Biochemist: The target is a PIN domain-containing protein from Bacteroidota.

Target sequence: MVLDTNLVIGYIRRGQSLPTRAIISVIVAAELEAFALKADWGYQKVYVMRTIFERFPPISISEELIPTYAFLDAYSQGKLKETPLLPGVSARNMGKNDLWLAATALYFDEELHTADNDFDHLHGAGVLVVKSV

Starting minibinder: SKEASINRHLDALIIVLRPAGFSPGDMDYILSLIDRVRRDPRPAVIDDNIDEVIGVAERSLPDPEDLAAVKRFARVNARKMKAA

Structure prediction before any mutation:
Amino acid sequence: MVLDTNLVIGYIRRGQSLPTRAIISVIVAAELEAFALKADWGYQKVYVMRTIFERFPPISISEELIPTYAFLDAYSQGKLKETPLLPGVSARNMGKNDLWLAATALYFDEELHTADNDFDHLHGAGVLVVKSV
Amino acid sequence: SKEASINRHLDALIIVLRPAGFSPGDMDYILSLIDRVRRDPRPAVIDDNIDEVIGVAERSLPDPEDLAAVKRFARVNARKMKAA
């Protein structure tokens, strides 16, 4: 399962271990590092974050993801004639980090775990979006 | 390149296997199987060595969810490497 950044923050704040099947994108790692700086995290939370990266080394973005990223971006904007947005779904311009995360999940046939509504339309593109509370 | 793509998929597989809880001996054996694919990435070699990685997981991982996740990811990566 690919976790978004907010879910990982939640695990750290609750003192909970990540599931062993969790996958951390380098995008999530970068956002988490930036969040730790902006939130002025103390030694304990920074130590937990470092331990997470040791156990779950971040998966890099690679050129194999490029076609999947492009597909999800064009799909989200309603620009794919062969794969239009589902009825009632509005076109949207996804954030670049969100696109890389969704592309990682789709490319590897992994669930994308998020509490964010920004991924909801991606069910129509075949992304396995799992909403968390 | 095709070689670089295969190596990136093998690296992703090692990353997913790391938290799964293999013994050091089993992990050393798994790494040796992965090294065989790096040196000889023909489709039959990919299949044979990835099937053996799955075999180690079946013998070694007690949690059914962890085992299922490892097997699925290993099979996806084998398919992607062969398509590279």

Structural biologist: All structures and outcomes here are computed predictions, not laboratory measurements.

Biochemist: What do Ala69→Glu and Lys80→Glu do together in the binder's helix 4?

Structural biologist: The variant badly underperforms the starting design in silico, and cannot be placed reliably on the target. Ala69 originally grazes target Arg21, while Lys80 lies against target Tyr107 and hydrogen-bonds to its backbone. Target Asp109 and Glu110 may repel the added negative charge, but neither mutation can be singled out.

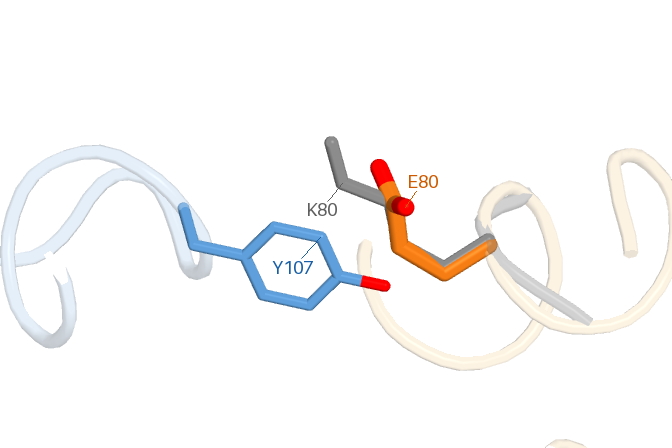
Lys80→Glu is overlaid on the earlier pose near Tyr107, with the old side chain gray, the new one orange and target residues blue. Only one of the repeated predictions is pictured each time, with dashes for its possible hydrogen bonds; the text follows the consensus of the predictions, so the two can differ.

Biochemist: What about Arg8→Ala in helix 1?

Structural biologist: It is predicted to be strongly deleterious. Arg8 forms salt bridges with target Glu63 and Glu64, which alanine cannot do. No dependable binding geometry emerges, suggesting that this charge pairing anchors the helix.

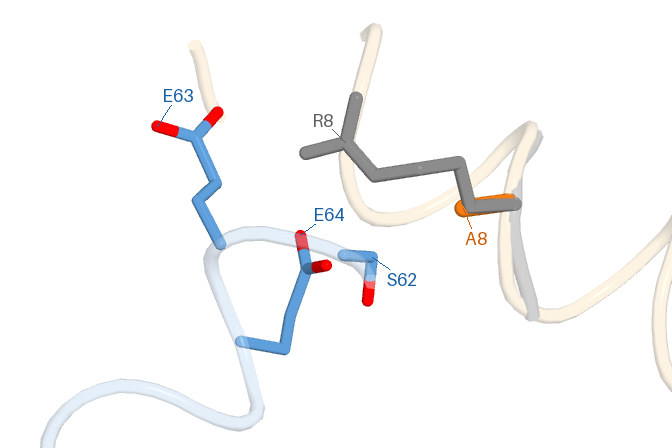
Arg8→Ala is overlaid on the earlier pose near target Ser62, Glu63 and Glu64.

Biochemist: And Ala69→Phe in helix 4?

Structural biologist: This variant outperforms the starting design in silico and becomes the template. Where alanine only brushes target Arg21, the ring rests against Arg21, Ile23 and Glu110. It probably fills spare room, covering the isoleucine and the nonpolar stems of the charged side chains.

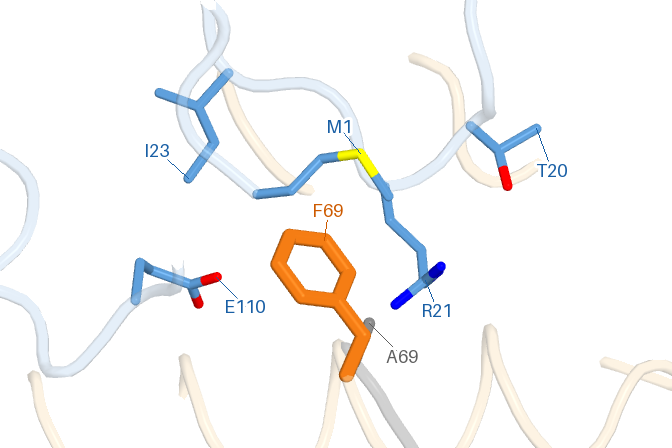
Ala69→Phe is shown with target Arg21, Ile23 and Glu110.

Biochemist: How does Ala4→Glu in helix 1 compare?

Structural biologist: It is predicted to be neutral, so the template stays. Neither side chain touches the target consistently, which probably leaves the new charge in solvent.

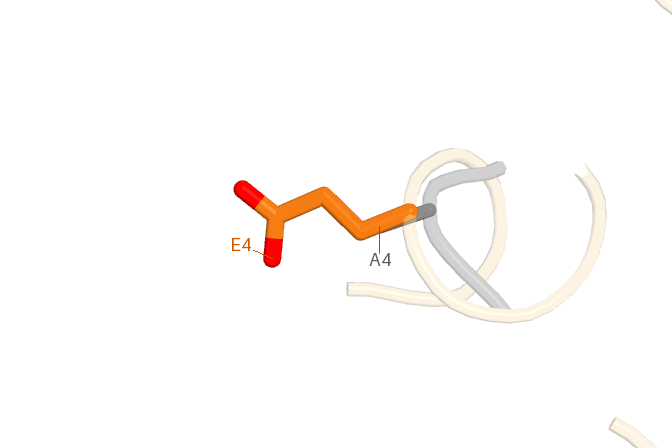
Ala4→Glu is shown with no target residue close enough to draw.

Biochemist: What happens with Phe73→Ile in helix 4?

Structural biologist: The variant underperforms by a wide margin in silico. Phe73 spans target Ile23 and Phe108, whereas isoleucine reaches only Phe108, and binder Ala12 also loses Phe108. Being hydrophobic is apparently insufficient without the ring's reach and shape.

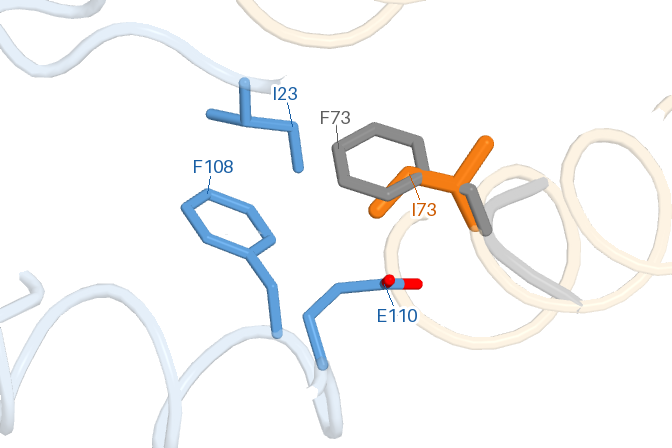
Phe73→Ile is shown with target Ile23, Phe108 and Glu110.

Biochemist: And Phe69→Tyr, in the same helix?

Structural biologist: The prediction is strongly deleterious. Tyrosine keeps target Arg21 and Glu110 and adds a hydrogen bond to Glu110, but loses Ile23. Binder Lys80 also regains its bond to the backbone of target Tyr107. Accommodating the hydroxyl may cost more in nonpolar fit than these bonds repay.

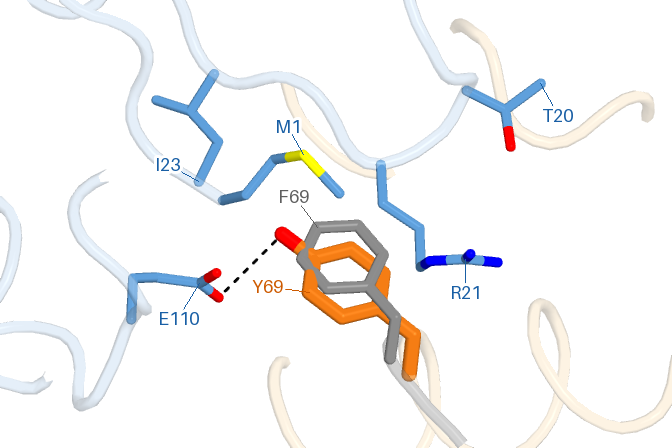
Phe69→Tyr is shown with target Arg21, Ile23 and Glu110.

Biochemist: What about Phe69→Trp with Lys80→Tyr, both in helix 4?

Structural biologist: The pair greatly underperforms in silico. Trp69 retains the phenylalanine's partners and hydrogen-bonds to target Glu110, while Tyr80 stays against target Tyr107 and bonds to its backbone. Binder Pro19 loses a backbone hydrogen bond to target Arg55. These contacts hardly explain so large a drop, and either mutation could be responsible.

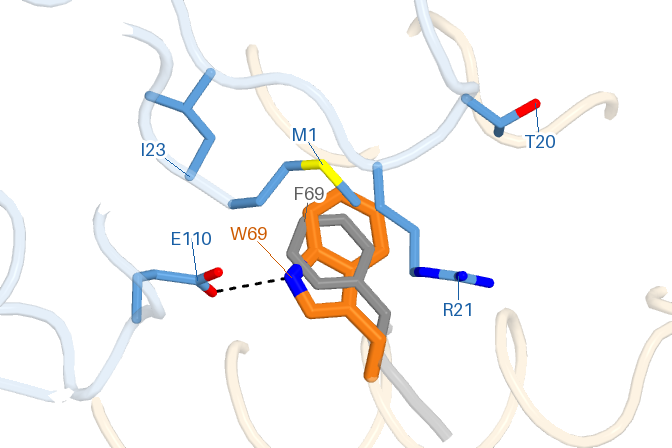
Phe69→Trp is shown with target Arg21, Ile23 and Glu110.

Biochemist: How does Phe73→Ser fare in helix 4?

Structural biologist: It is predicted to be severely deleterious, leaving the binder's placement uncertain. A small polar side chain presumably cannot replace the ring that covers target Ile23 and Phe108.

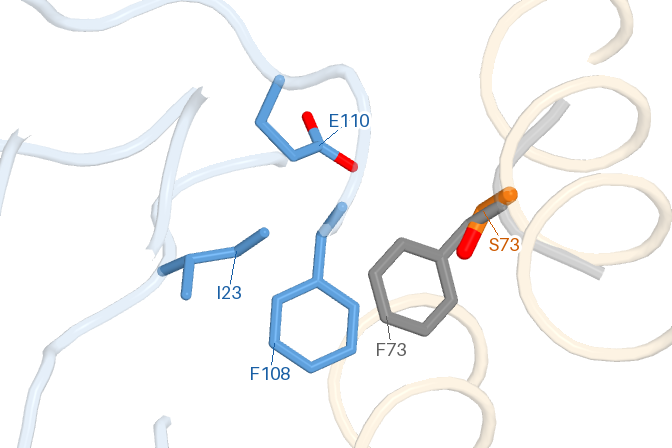
Phe73→Ser is shown with target Ile23, Phe108 and Glu110.

Biochemist: What follows from Gly21→Asp in a binder loop, with Lys80→His in helix 4?

Structural biologist: Together they outperform the template in silico, and both are carried forward. Gly21 has no stable partner, while aspartate just reaches target Arg55. Lys80 only leans on target Tyr107 in the template, but histidine adds hydrogen bonds to its side chain and backbone. Binder Pro19 gains target Thr20, and binder Ala12 loses target Phe108. Histidine's polar ring plausibly suits the tyrosine, though its contribution is not isolated.

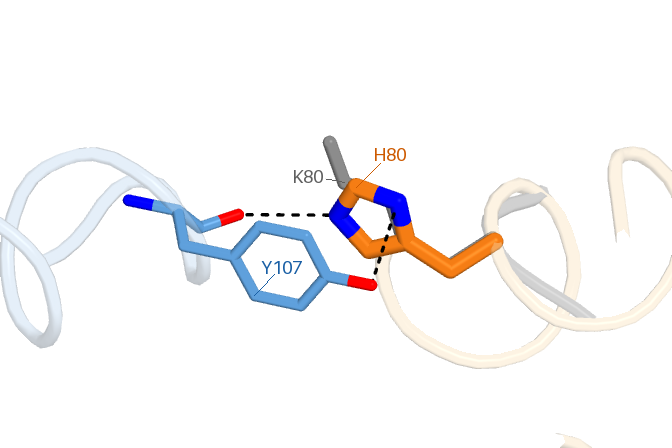
Lys80→His is shown with target Tyr107.

Biochemist: What does Phe69→Tyr do in this template?

Structural biologist: Again it underperforms heavily in silico. Tyrosine trades target Ile23 for a hydrogen bond to Glu110. Binder Phe73 loses Ile23 too, although binder Ala12 regains target Phe108. The hydroxyl seems to disturb how both rings sit.

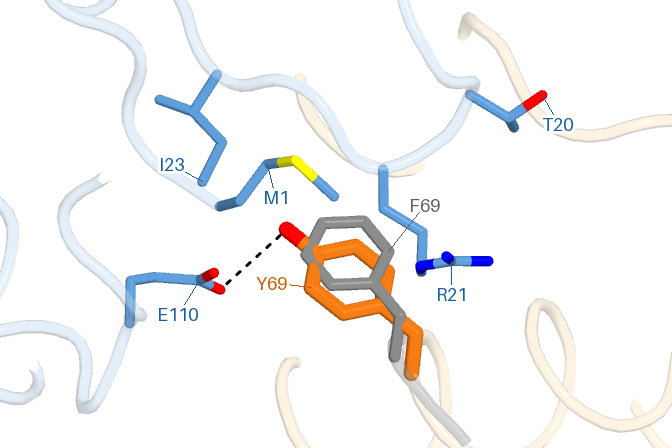
Phe69→Tyr is shown with target Arg21, Ile23 and Glu110.

Biochemist: And Glu52→Arg in helix 3?

Structural biologist: The variant performs about as well in silico and is not adopted. Neither residue engages the target steadily, so the charge reversal probably goes unfelt at the interface.

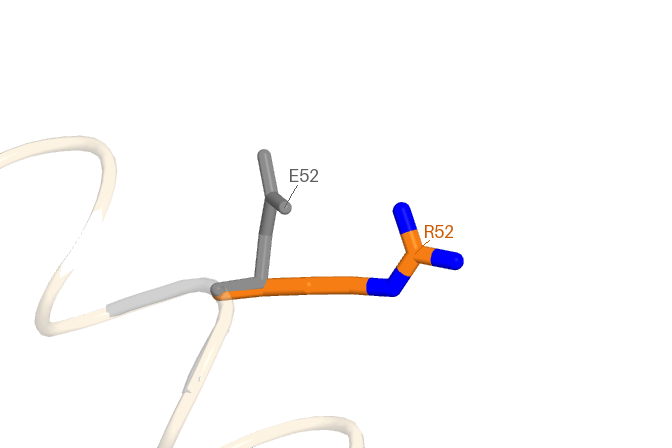
Glu52→Arg is shown with no target residue close enough to draw.

Biochemist: What about Arg8→Ile in helix 1, with His80→Met in helix 4?

Structural biologist: This combination is predicted to be highly deleterious. Ile8 touches target Ser62 and Glu64 without arginine's salt bridges, and Met80 touches target Tyr107 without histidine's hydrogen bonds. Binder Glu65, Phe73 and Val76 lose their links to target Arg21, Ile23 and Asp109, respectively, although binder Ala12 gains target Phe108. Nonpolar contact seems a poor substitute for the polar bonds, but the blame cannot be divided.

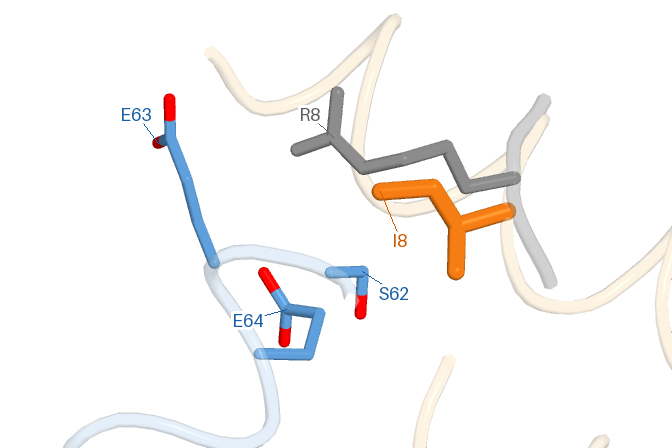
Arg8→Ile is shown with target Ser62, Glu63 and Glu64.

Biochemist: How about Ser5→Ile in helix 1?

Structural biologist: Its predicted effect is neutral, and serine stays. A hydrogen bond to target Glu64 gives way to simple contact with that residue, while binder Arg8 picks up target Ser62. The serine's bond appears replaceable.

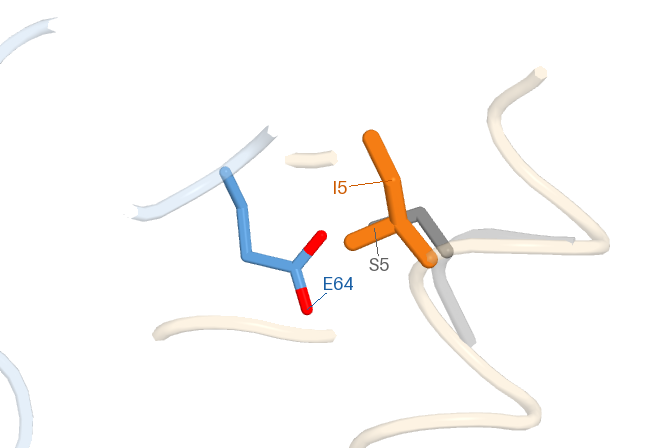
Ser5→Ile is shown with target Glu64.

Biochemist: And Ala12→Leu in helix 1, with Arg79→Ala in helix 4?

Structural biologist: The variant matches the template in silico without replacing it. Leucine settles against target Ile59 and Phe108, which Ala12 only skims, but Ala79 gives up the salt bridge to target Asp109. Binder His9 and Ile15 also lose packing against target Tyr107 and Ile59, respectively. Gains and losses may cancel, or both mutations may matter little.

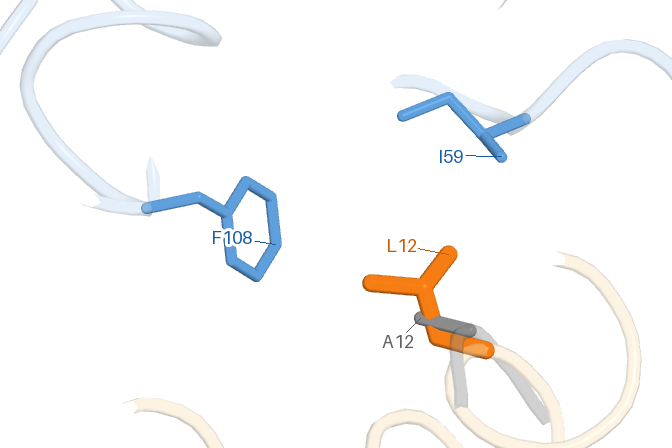
Ala12→Leu is shown with target Ile59 and Phe108.

Biochemist: What does Phe73→Tyr do in helix 4?

Structural biologist: It underperforms drastically in silico, with no trustworthy arrangement of the complex. Phenylalanine sits against target Ile23 and Phe108, where an added hydroxyl may lack room or a polar partner. With the isoleucine and serine results, this suggests that both shape and nonpolar character matter.

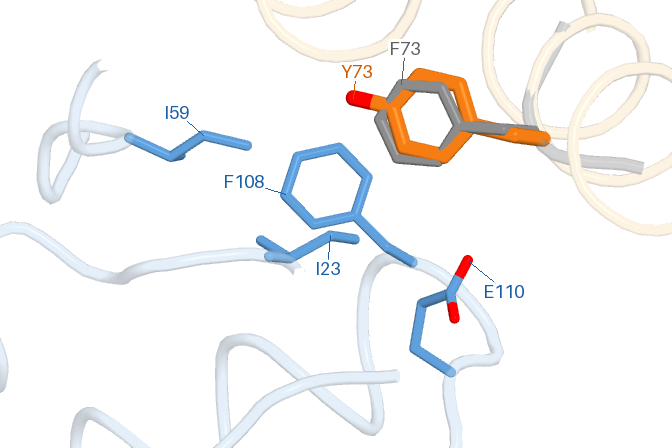
Phe73→Tyr is overlaid on the earlier pose near target Ile23, Ile59 and Phe108.

Biochemist: What about Glu65→Arg with Phe69→Tyr, both in helix 4?

Structural biologist: They are predicted to be strongly deleterious. Glu65's salt bridge with target Arg21 becomes a close approach of positive charges. Tyr69 again bonds to target Glu110, and both it and binder Phe73 lose target Ile23, while binder Ala12 and Arg72 gain contacts with target Phe108. Repulsion is plausible, but tyrosine alone already causes a large drop, so the cost of Arg65 is unknown.

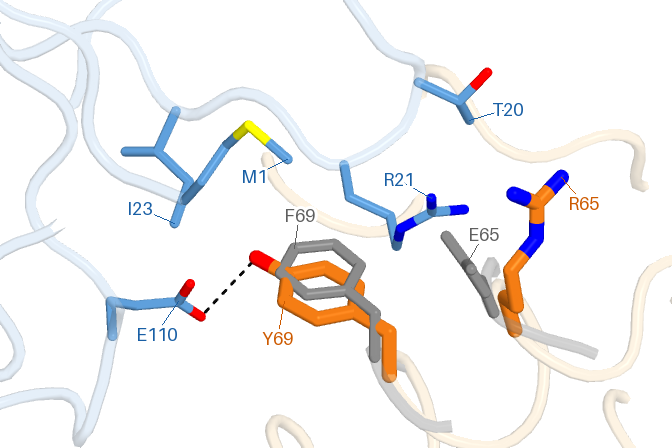
Phe69→Tyr and Glu65→Arg are shown with target Arg21, Ile23 and Glu110.

Biochemist: And Arg18→Met in helix 1, with Pro19→Tyr in the following loop?

Structural biologist: In silico, the variant underperforms by far. Arg18 touches target Pro57 and hydrogen-bonds to the backbone of Glu54; methionine does neither. Tyr19 keeps target Arg55 and Phe56 and reaches Pro57, but loses Thr20 and the backbone bond to Arg55. Binder Val16 loses target Ile23, and binder His80 its bond to target Tyr107's side chain. Proline's rigidity may help shape this turn, though the mutations are not separated.

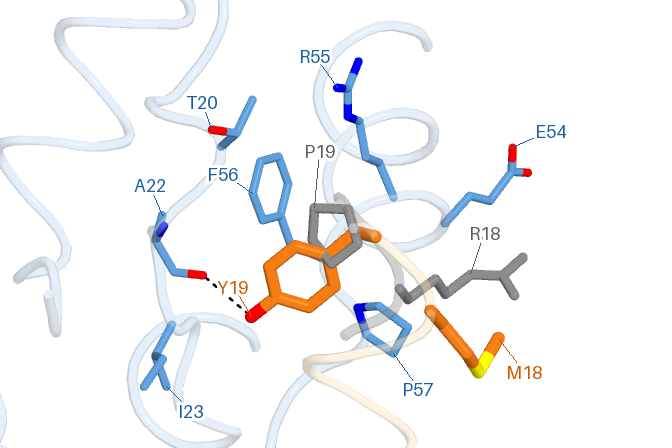
Pro19→Tyr and Arg18→Met are shown with target Thr20 and Glu54 through Pro57.

Biochemist: What about Ala20→Met in that loop?

Structural biologist: It is predicted to be beneficial and joins the template. Alanine scarcely meets target Thr20, whereas methionine lies along Thr20 and Arg21. Binder Arg8 gains a backbone hydrogen bond to target Ser60, and binder His9 and Ala12 gain target Ile61 and Ile59, respectively. The longer, flexible side chain may help seat helix 1.

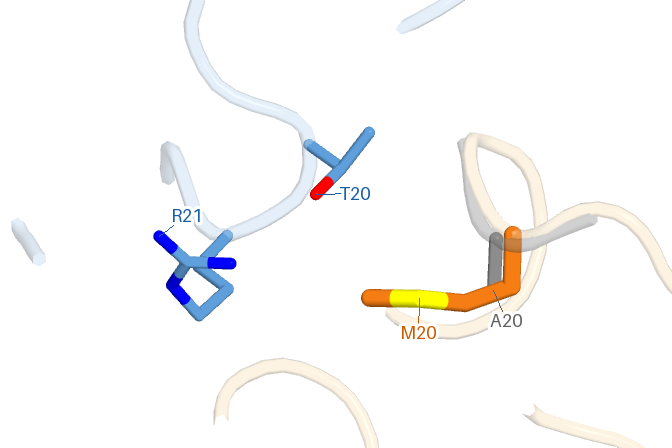
Ala20→Met is shown with target Thr20 and Arg21.

Biochemist: Which design is best overall?

Structural biologist: The one carrying Ala20→Met, Gly21→Asp, Ala69→Phe and Lys80→His. It far outperforms the starting design in silico, with a confidently predicted interface.

Its sequence is: SKEASINRHLDALIIVLRPMDFSPGDMDYILSLIDRVRRDPRPAVIDDNIDEVIGVAERSLPDPEDLAFVKRFARVNARHMKAA

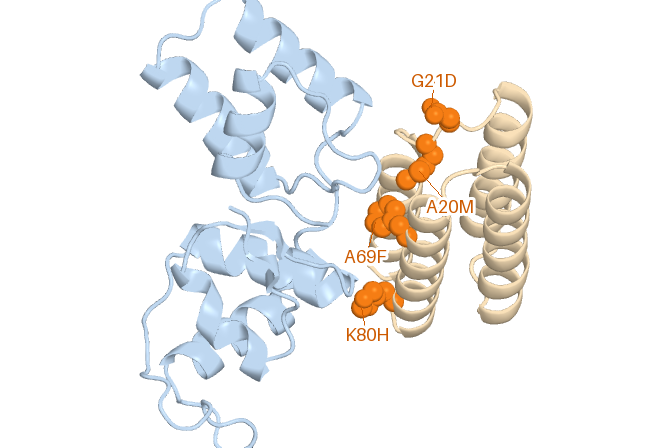
The final complex has the target pale blue, the binder pale orange and the mutated side chains as orange spheres.

Biochemist: So what does this target want from a binder?

Structural biologist: The predictions favor a nonpolar center bordered by matched polar groups. Phenylalanine suits binder positions 69 and 73, covering target Ile23, Ile59 and Phe108 between them, and methionine at binder position 20 extends the contact over target Thr20 and Arg21. Binder Arg8 supplies positive charge to target Glu63 and Glu64.

With evidence only from paired mutations, they also favor binder His80 beside target Tyr107, accompanied by binder Asp21, and keeping binder Arg18 and Pro19 against the target's Glu54 to Pro57 stretch. Binder Glu65 complements target Arg21, though its individual worth is unresolved. Binder positions 4, 5 and 52 tolerate the mutations tried.

The predictions argue against removing the binder's Arg8 charge, shrinking Phe73, or adding a hydroxyl to Phe69 or Phe73, even when that hydroxyl makes a new hydrogen bond.